Target, antitoxin YobK: MHSHIDAFPDKQCGAGANDDDIASAETALGIQFPESYRSFLRKVGWGEFSYELLYGLGMDTPDPLGLVRNTLSERHEASPPLPLHFLPVMNDGAGNNYCLDTSRLVSGECPVVFWDHEQGNNQTPDVEAESFDLWLIELLEELLQG

Starting antibody Fv, numbered sequentially along each chain: VH: EVQLQESGPSLVKPSQTLSLTCSVTGDSISRGSSSWIRKFPGNKLEYMGYILSKGKTYYHPSLKSRISITRDTSKNQYYLQLNSVTTEDTATYYCARGRMEYWGQGTSVTVSS VL: DIVLTQSPATLSVTPGDSVSLSCRASQSVFLYLHWYQQKSHESPRLLIKYASIRASGIPSRFSGSGSGTDFTLSINSVETEDFGMYFCQQSNRFPLTFGGGTKLEIK

The predicted pose of the binder on its target:
Amino acid sequence: MHSHIDAFPDKQCGAGANDDDIASAETALGIQFPESYRSFLRKVGWGEFSYELLYGLGMDTPDPLGLVRNTLSERHEASPPLPLHFLPVMNDGAGNNYCLDTSRLVSGECPVVFWDHEQGNNQTPDVEAESFDLWLIELLEELLQG
Amino acid sequence: EVQLQESGPSLVKPSQTLSLTCSVTGDSISRGSSSWIRKFPGNKLEYMGYILSKGKTYYHPSLKSRISITRDTSKNQYYLQLNSVTTEDTATYYCARGRMEYWGQGTSVTVSS
Amino acid sequence: DIVLTQSPATLSVTPGDSVSLSCRASQSVFLYLHWYQQKSHESPRLLIKYASIRASGIPSRFSGSGSGTDFTLSINSVETEDFGMYFCQQSNRFPLTFGGGTKLEIK
Repeated sequence: MHSHIDAFPDKQCGAGANDDDIASAETALGIQFPESYRSFLRKVGWGEFSYELLYGLGMDTPDPLGLVRNTLSERHEASPPLPLHFLPVMNDGAGNNYCLDTSRLVSGECPVVFWDHEQGNNQTPDVEAESFDLWLIELLEELLQG
Repeated sequence: EVQLQESGPSLVKPSQTLSLTCSVTGDSISRGSSSWIRKFPGNKLEYMGYILSKGKTYYHPSLKSRISITRDTSKNQYYLQLNSVTTEDTATYYCARGRMEYWGQGTSVTVSS
Repeated sequence: DIVLTQSPATLSVTPGDSVSLSCRASQSVFLYLHWYQQKSHESPRLLIKYASIRASGIPSRFSGSGSGTDFTLSINSVETEDFGMYFCQQSNRFPLTFGGGTKLEIK
């Protein structure tokens, strides 16, 4: 994951989040983050890779990319409301979110799922990847295939 | 550099099917969303729909019965098909990608007898 | 559908003036509000994404602000190349919708 981030040419990233920022976000959201996402947050905090925008943490995070603010907005302002155990990390540009399903945390990792705002509360979200790091690696590799 | 180019007929008769192609260079359509937008006379923009990386489609409710968005990842092209057109479908049609940061130049389509 | 209402419909200014364009949403779009410029015979050009982030290559005289239902595009010291149509667009809920536009024209 880290080497893919470092090698990506057309990016803007943060300076990283410290452990206190991460712990405060976990407390505010009532979610335990998977280890690969914590590693991303420590390394860069947030990122824009080509046209894709990942939510994150850190003092330099642009307001639209704030992880906590976006998660709370999806929980409280969206219809259907985001489940409390989903952590959105990237929107699709049309009201859907790629989320970490923290209810399935196993050995410090959980799958990335697609939350479809048009499928209602009882949807069975598609699994996009087995973990955040695998999902991000695939994302970055696909962006470079252009 | 990401570039998009619309192609297709400029004139379509009422009740026929409008078919447009978006050819993409500098980006792979196997990832992200691929959109179609149209601009009516009078500068009204309408978002018609999009297709996602795994092939799932989302269509404007008013078009849902007659629109189809498809793709061919081997050609790096995606397509608009609009059935049973009327004169009210006369518009400039745009393809867009990259969260609508990258747009084609647009193709003008007139629906007339 | 989320209706975006832009005002004014037309704004006549002299180069060097500073202006603000308004976009109001019929329900909250949070920060998922974007601004486009479209000149005659051109495709739309993304200016501002997510209320306040300038798109790549956009001059610093363009800025955006707002959240929820009320959004503003500001242009400090309008240049002659800035005249044209300006549209807001929301991506909070499908279908994605555009505002009716503001025409920025030379006085």

The site centred on the target's N91–N96 segment and nearby Y51 and E52. The light chain reached a helical surface around target P64 and N70, while the heavy chain met an acidic edge at target D116 and E128. All structures and outcomes here were computed, not measured in a laboratory.

Heavy-chain R99V, in CDR-H3, brought a large predicted loss in complex formation. The arginine had formed a salt bridge with target E52 and hydrogen bonds to target N91 and the Y51 backbone. Valine is short and nonpolar, so it probably could not serve this polar patch, although the mutant gave no reliable bound structure to inspect.

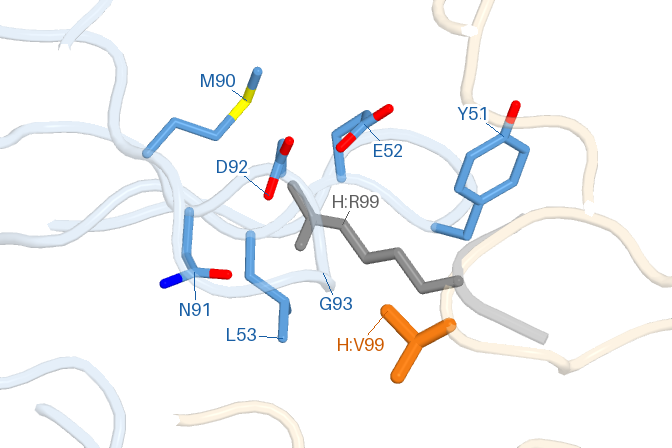
Heavy-chain R99V near target Y51, E52 and N91, with the old side chain gray, the new one orange and target residues blue. The close-ups each come from a single predicted structure, whose polar contacts are dashed; the text counts only contacts that most of the models share.

With heavy-chain K56R, in CDR-H2, binding was expected to stay about level with the parent sequence. Arginine kept the salt bridge to target D116 and added one to D126. Exposed charge pairs compete with water, which may explain why this earned so little. Lysine was retained.

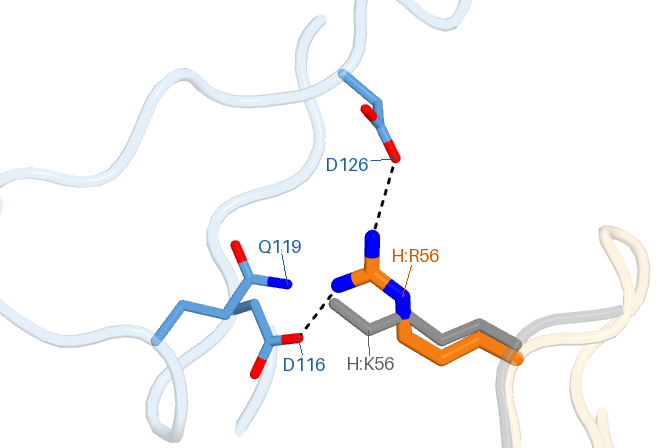
Heavy-chain K56R near target D116 and D126.

One would have expected light-chain Y50F, in CDR-L2, to bind more weakly than the parent sequence. The ring still lay against target L53 and P64, but the hydrogen bond to target N91 went with the hydroxyl, suggesting that the tyrosine contributed more than its ring.

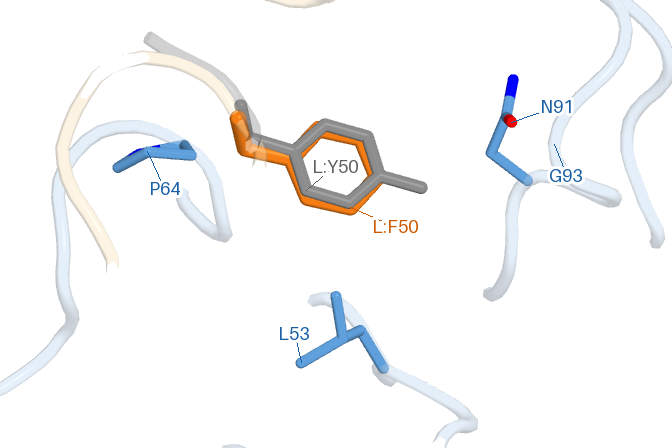
Light-chain Y50F among target L53, P64 and N91.

For light-chain S52I, also in CDR-L2, the predicted consequence was a gain in binding. Serine had only grazed target P64, whereas isoleucine settled against it, plausibly burying more of the nonpolar proline ring. Elsewhere, heavy-chain R31 left target L139 and hydrogen-bonded to Y51, and light-chain R93 gained contacts with target H117 and the S79 backbone. This mutant became the parent sequence.

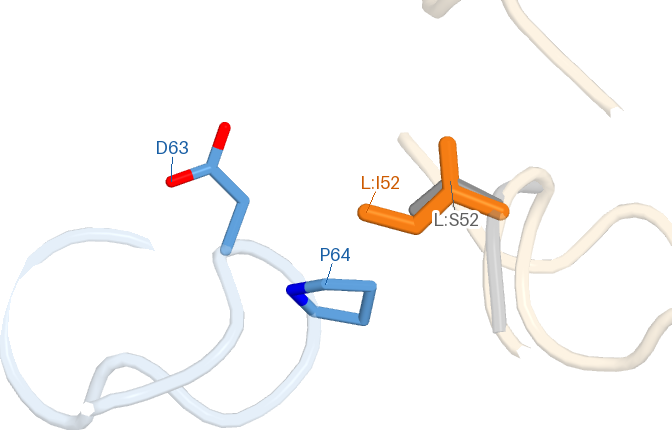
Light-chain S52I beside target D63 and P64.

Once heavy-chain S28T was made in CDR-H1, expected binding was about unchanged. Serine had brushed target Q145, and threonine merely brushed E142 as well, so the position seemed peripheral. The mutation was not kept.

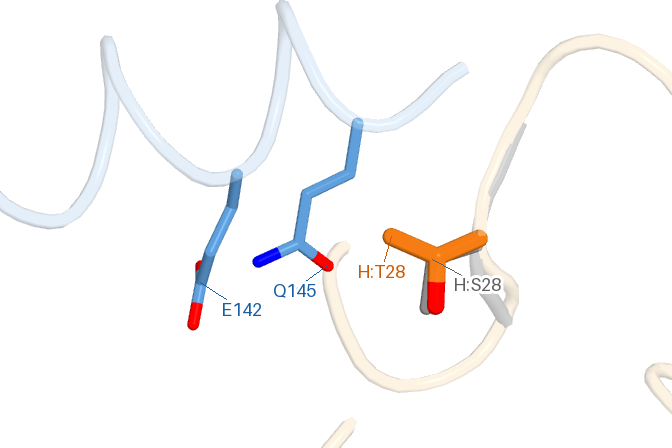
Heavy-chain S28T near target E142 and Q145.

The light-chain R93Y mutant, in CDR-L3, was expected to bind less tightly than the parent sequence. Arginine had hydrogen-bonded to the target S79 backbone and rested against H117, while tyrosine scarcely reached target E77. Backbone hydrogen bonds from light-chain S91 to target G95 and from light-chain F94 to target H117 also disappeared, so the arginine may have helped seat the whole loop.

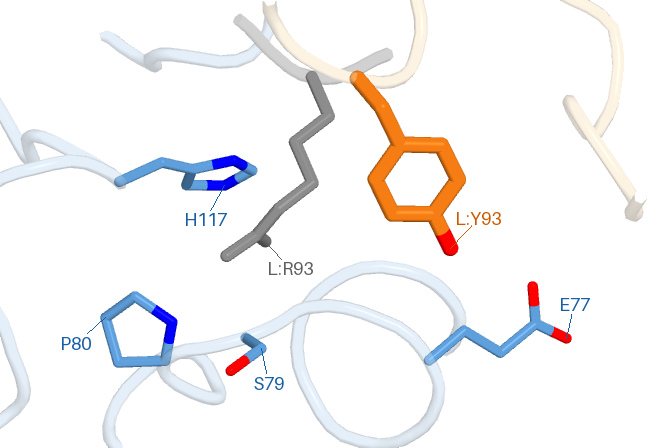
Light-chain R93Y near target E77, S79 and H117.

Light-chain Y50W produced a large loss in modelled binding. Tryptophan still touched target L53, P64 and N91 but made no hydrogen bond to N91. Light-chain Y32, S91 and R93 also lost hydrogen bonds to the target. The larger ring probably displaced neighbouring loops, which would explain why it cost more than phenylalanine had.

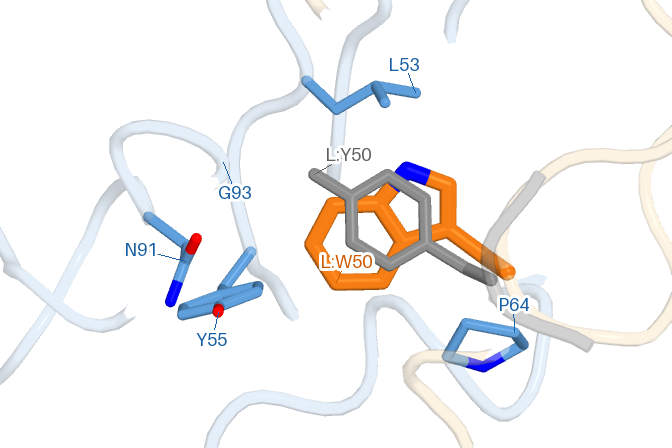
Light-chain Y50W among target L53, Y55, P64 and N91.

With heavy-chain G98V, in CDR-H3, binding was expected to fall far below that of the parent sequence. Glycine had hardly met target Y51, and valine pressed against it. However, heavy-chain D27 lost its packing on that ring, and both heavy-chain R99 and light-chain Y50 lost hydrogen bonds to target N91. The added bulk apparently disturbed more useful contacts than it supplied.

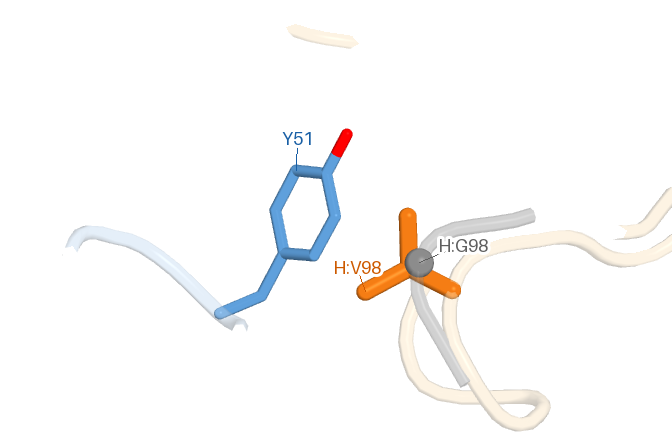
Heavy-chain G98V beside target Y51.

One would have expected heavy-chain G98N to bind far more weakly than the parent sequence. Asparagine lay against target Y51 and hydrogen-bonded to it, but heavy-chain D27 lost its hold there, and heavy-chain R31 lost a salt bridge to target E52. Since polar and nonpolar replacements both suffered, the loop probably needed glycine's small size or backbone freedom.

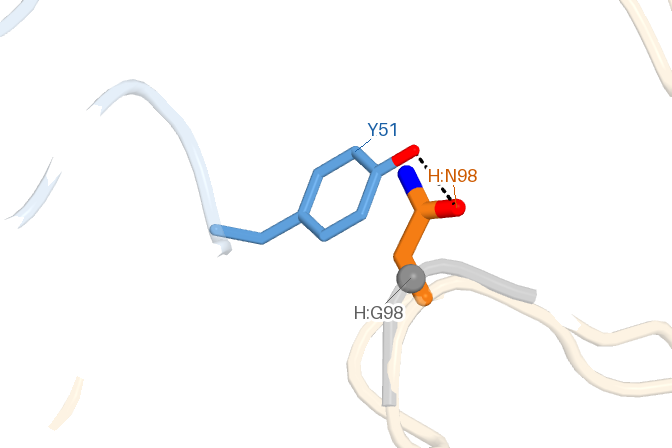
Heavy-chain G98N beside target Y51.

The computed consequence of light-chain F30N, in CDR-L1, was a loss in binding. Phenylalanine had covered target R69, N70 and S73 along a helix, whereas asparagine offered a hydrogen bond to S73. Light-chain R93 also let go of target S79 and H117. A small polar group seemed a poor substitute for broad aromatic coverage.

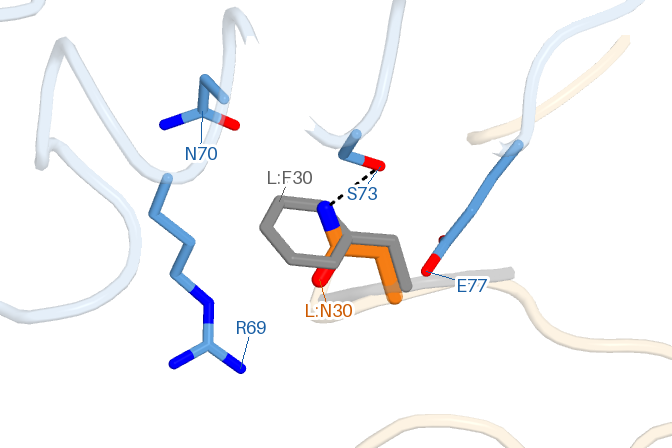
Light-chain F30N against target R69, N70 and S73.

Once heavy-chain Y50W was introduced in CDR-H2, binding was expected to decrease. Either ring contacted target A94, but only tyrosine hydrogen-bonded to target N96. Heavy-chain R99 and light-chain R93 also lost bonds to the target backbone, so both the missing hydroxyl and the extra bulk may have mattered.

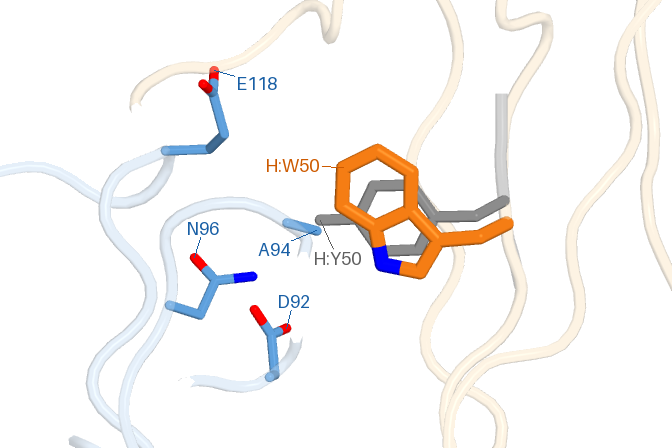
Heavy-chain Y50W near target D92, A94 and N96.

The light-chain L31I mutant, in CDR-L1, was predicted to bind much more weakly than the parent sequence. Leucine had rested on target P64, and with isoleucine the complex could not be placed with confidence. Branching closer to the backbone may have strained the fit, but there were no contacts to confirm this.

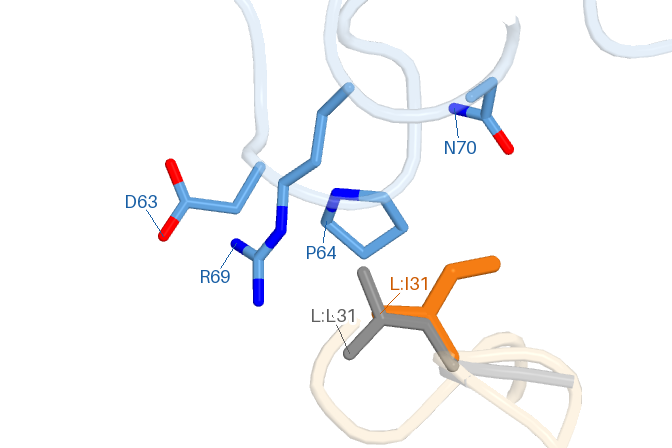
Light-chain L31I near target D63, P64 and R69.

Heavy-chain R99H made no appreciable difference to predicted complex formation. Histidine replaced the salt bridge to target E52 with a hydrogen bond and nestled against target Y51, D92 and G93. This apparently offset the loss of arginine's hydrogen bonds and of the bond from light-chain Y50 to target N91. Set beside valine, it suggested that filling the site with a polar partner for target E52 mattered more than a full charge. The parent sequence kept arginine.

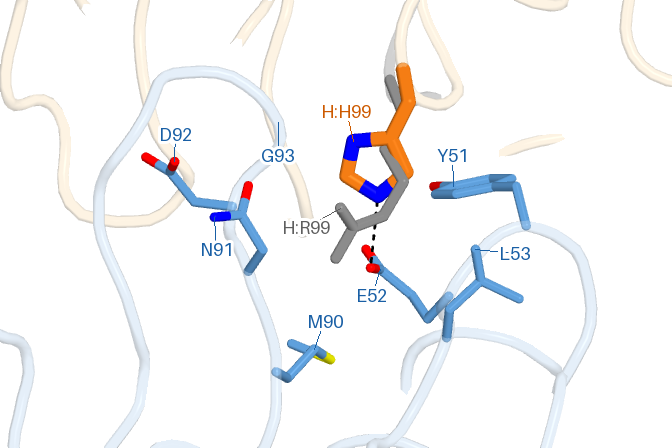
Heavy-chain R99H among target Y51, E52, D92 and G93.

With light-chain Y32K, in CDR-L1, binding was expected to increase over the parent sequence. Tyrosine's hydrogen bonds to target Y55 and N70 gave way to a salt bridge with target E74 and packing against N91. Lysine's flexible stem and charged tip plausibly suited that pairing. Heavy-chain Y50 also gained a hydrogen bond to target D92, while heavy-chain D27 and R31 lost some contact with target Y51. The mutation was carried forward.

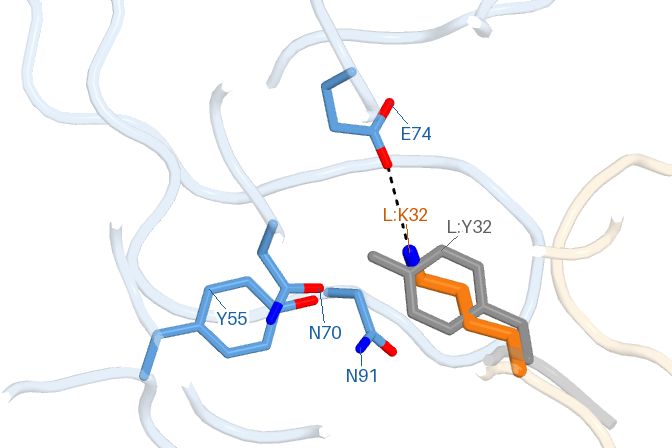
Light-chain Y32K among target Y55, N70, E74 and N91.

One would have expected heavy-chain Y102E, in CDR-H3, to bind more weakly than this new parent sequence. Tyrosine had only skimmed target Y51, and glutamate found no stable partner. Yet heavy-chain D27 and R99 lost hydrogen bonds to target Y51, and heavy-chain E101 came close to the like-charged target E48. The cost was probably indirect, arising from a shifted loop and added negative charge near an acidic surface.

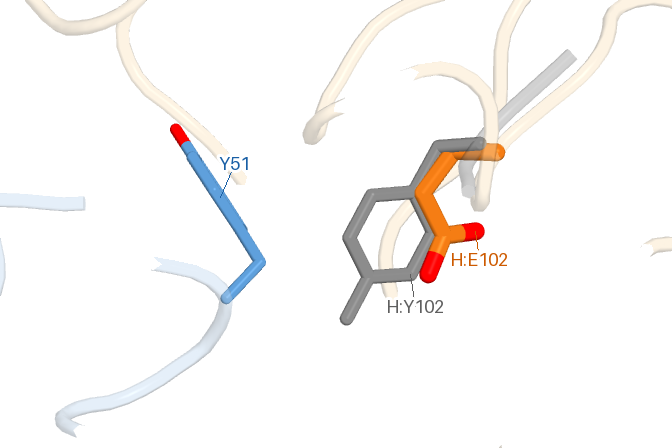
Heavy-chain Y102E near target Y51.

The best design was light-chain S52I + Y32K, which had a confidently modelled interface and was predicted to bind far better than the starting Fv.

Its sequence: VH: EVQLQESGPSLVKPSQTLSLTCSVTGDSISRGSSSWIRKFPGNKLEYMGYILSKGKTYYHPSLKSRISITRDTSKNQYYLQLNSVTTEDTATYYCARGRMEYWGQGTSVTVSS VL: DIVLTQSPATLSVTPGDSVSLSCRASQSVFLKLHWYQQKSHESPRLLIKYAIIRASGIPSRFSGSGSGTDFTLSINSVETEDFGMYFCQQSNRFPLTFGGGTKLEIK

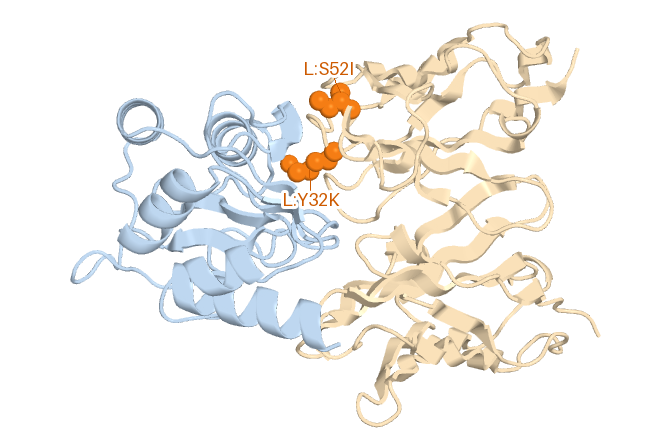
The final complex, with the target pale blue, the binder pale orange and the side chains of light-chain S52I + Y32K as orange spheres.

Overall, the predictions favoured nonpolar cover over target P64, from light-chain L31, Y50, I52 and I53, and an aromatic ring at light-chain 30 against the target helix. Around target N91–N96 they favoured tyrosine at position 50 of both chains, with heavy-chain 99 offering arginine or histidine to target E52. Lysine at light-chain 32 suited target E74, and either lysine or arginine at heavy-chain 56 suited target D116. Arginine at light-chain 93 appeared to support its loop's backbone bonds. The predictions argued against replacing glycine at heavy-chain 98, and against tryptophan at either position 50, valine at heavy-chain 99, isoleucine at light-chain 31 and glutamate at heavy-chain 102. A new contact had to be weighed against whatever it displaced elsewhere.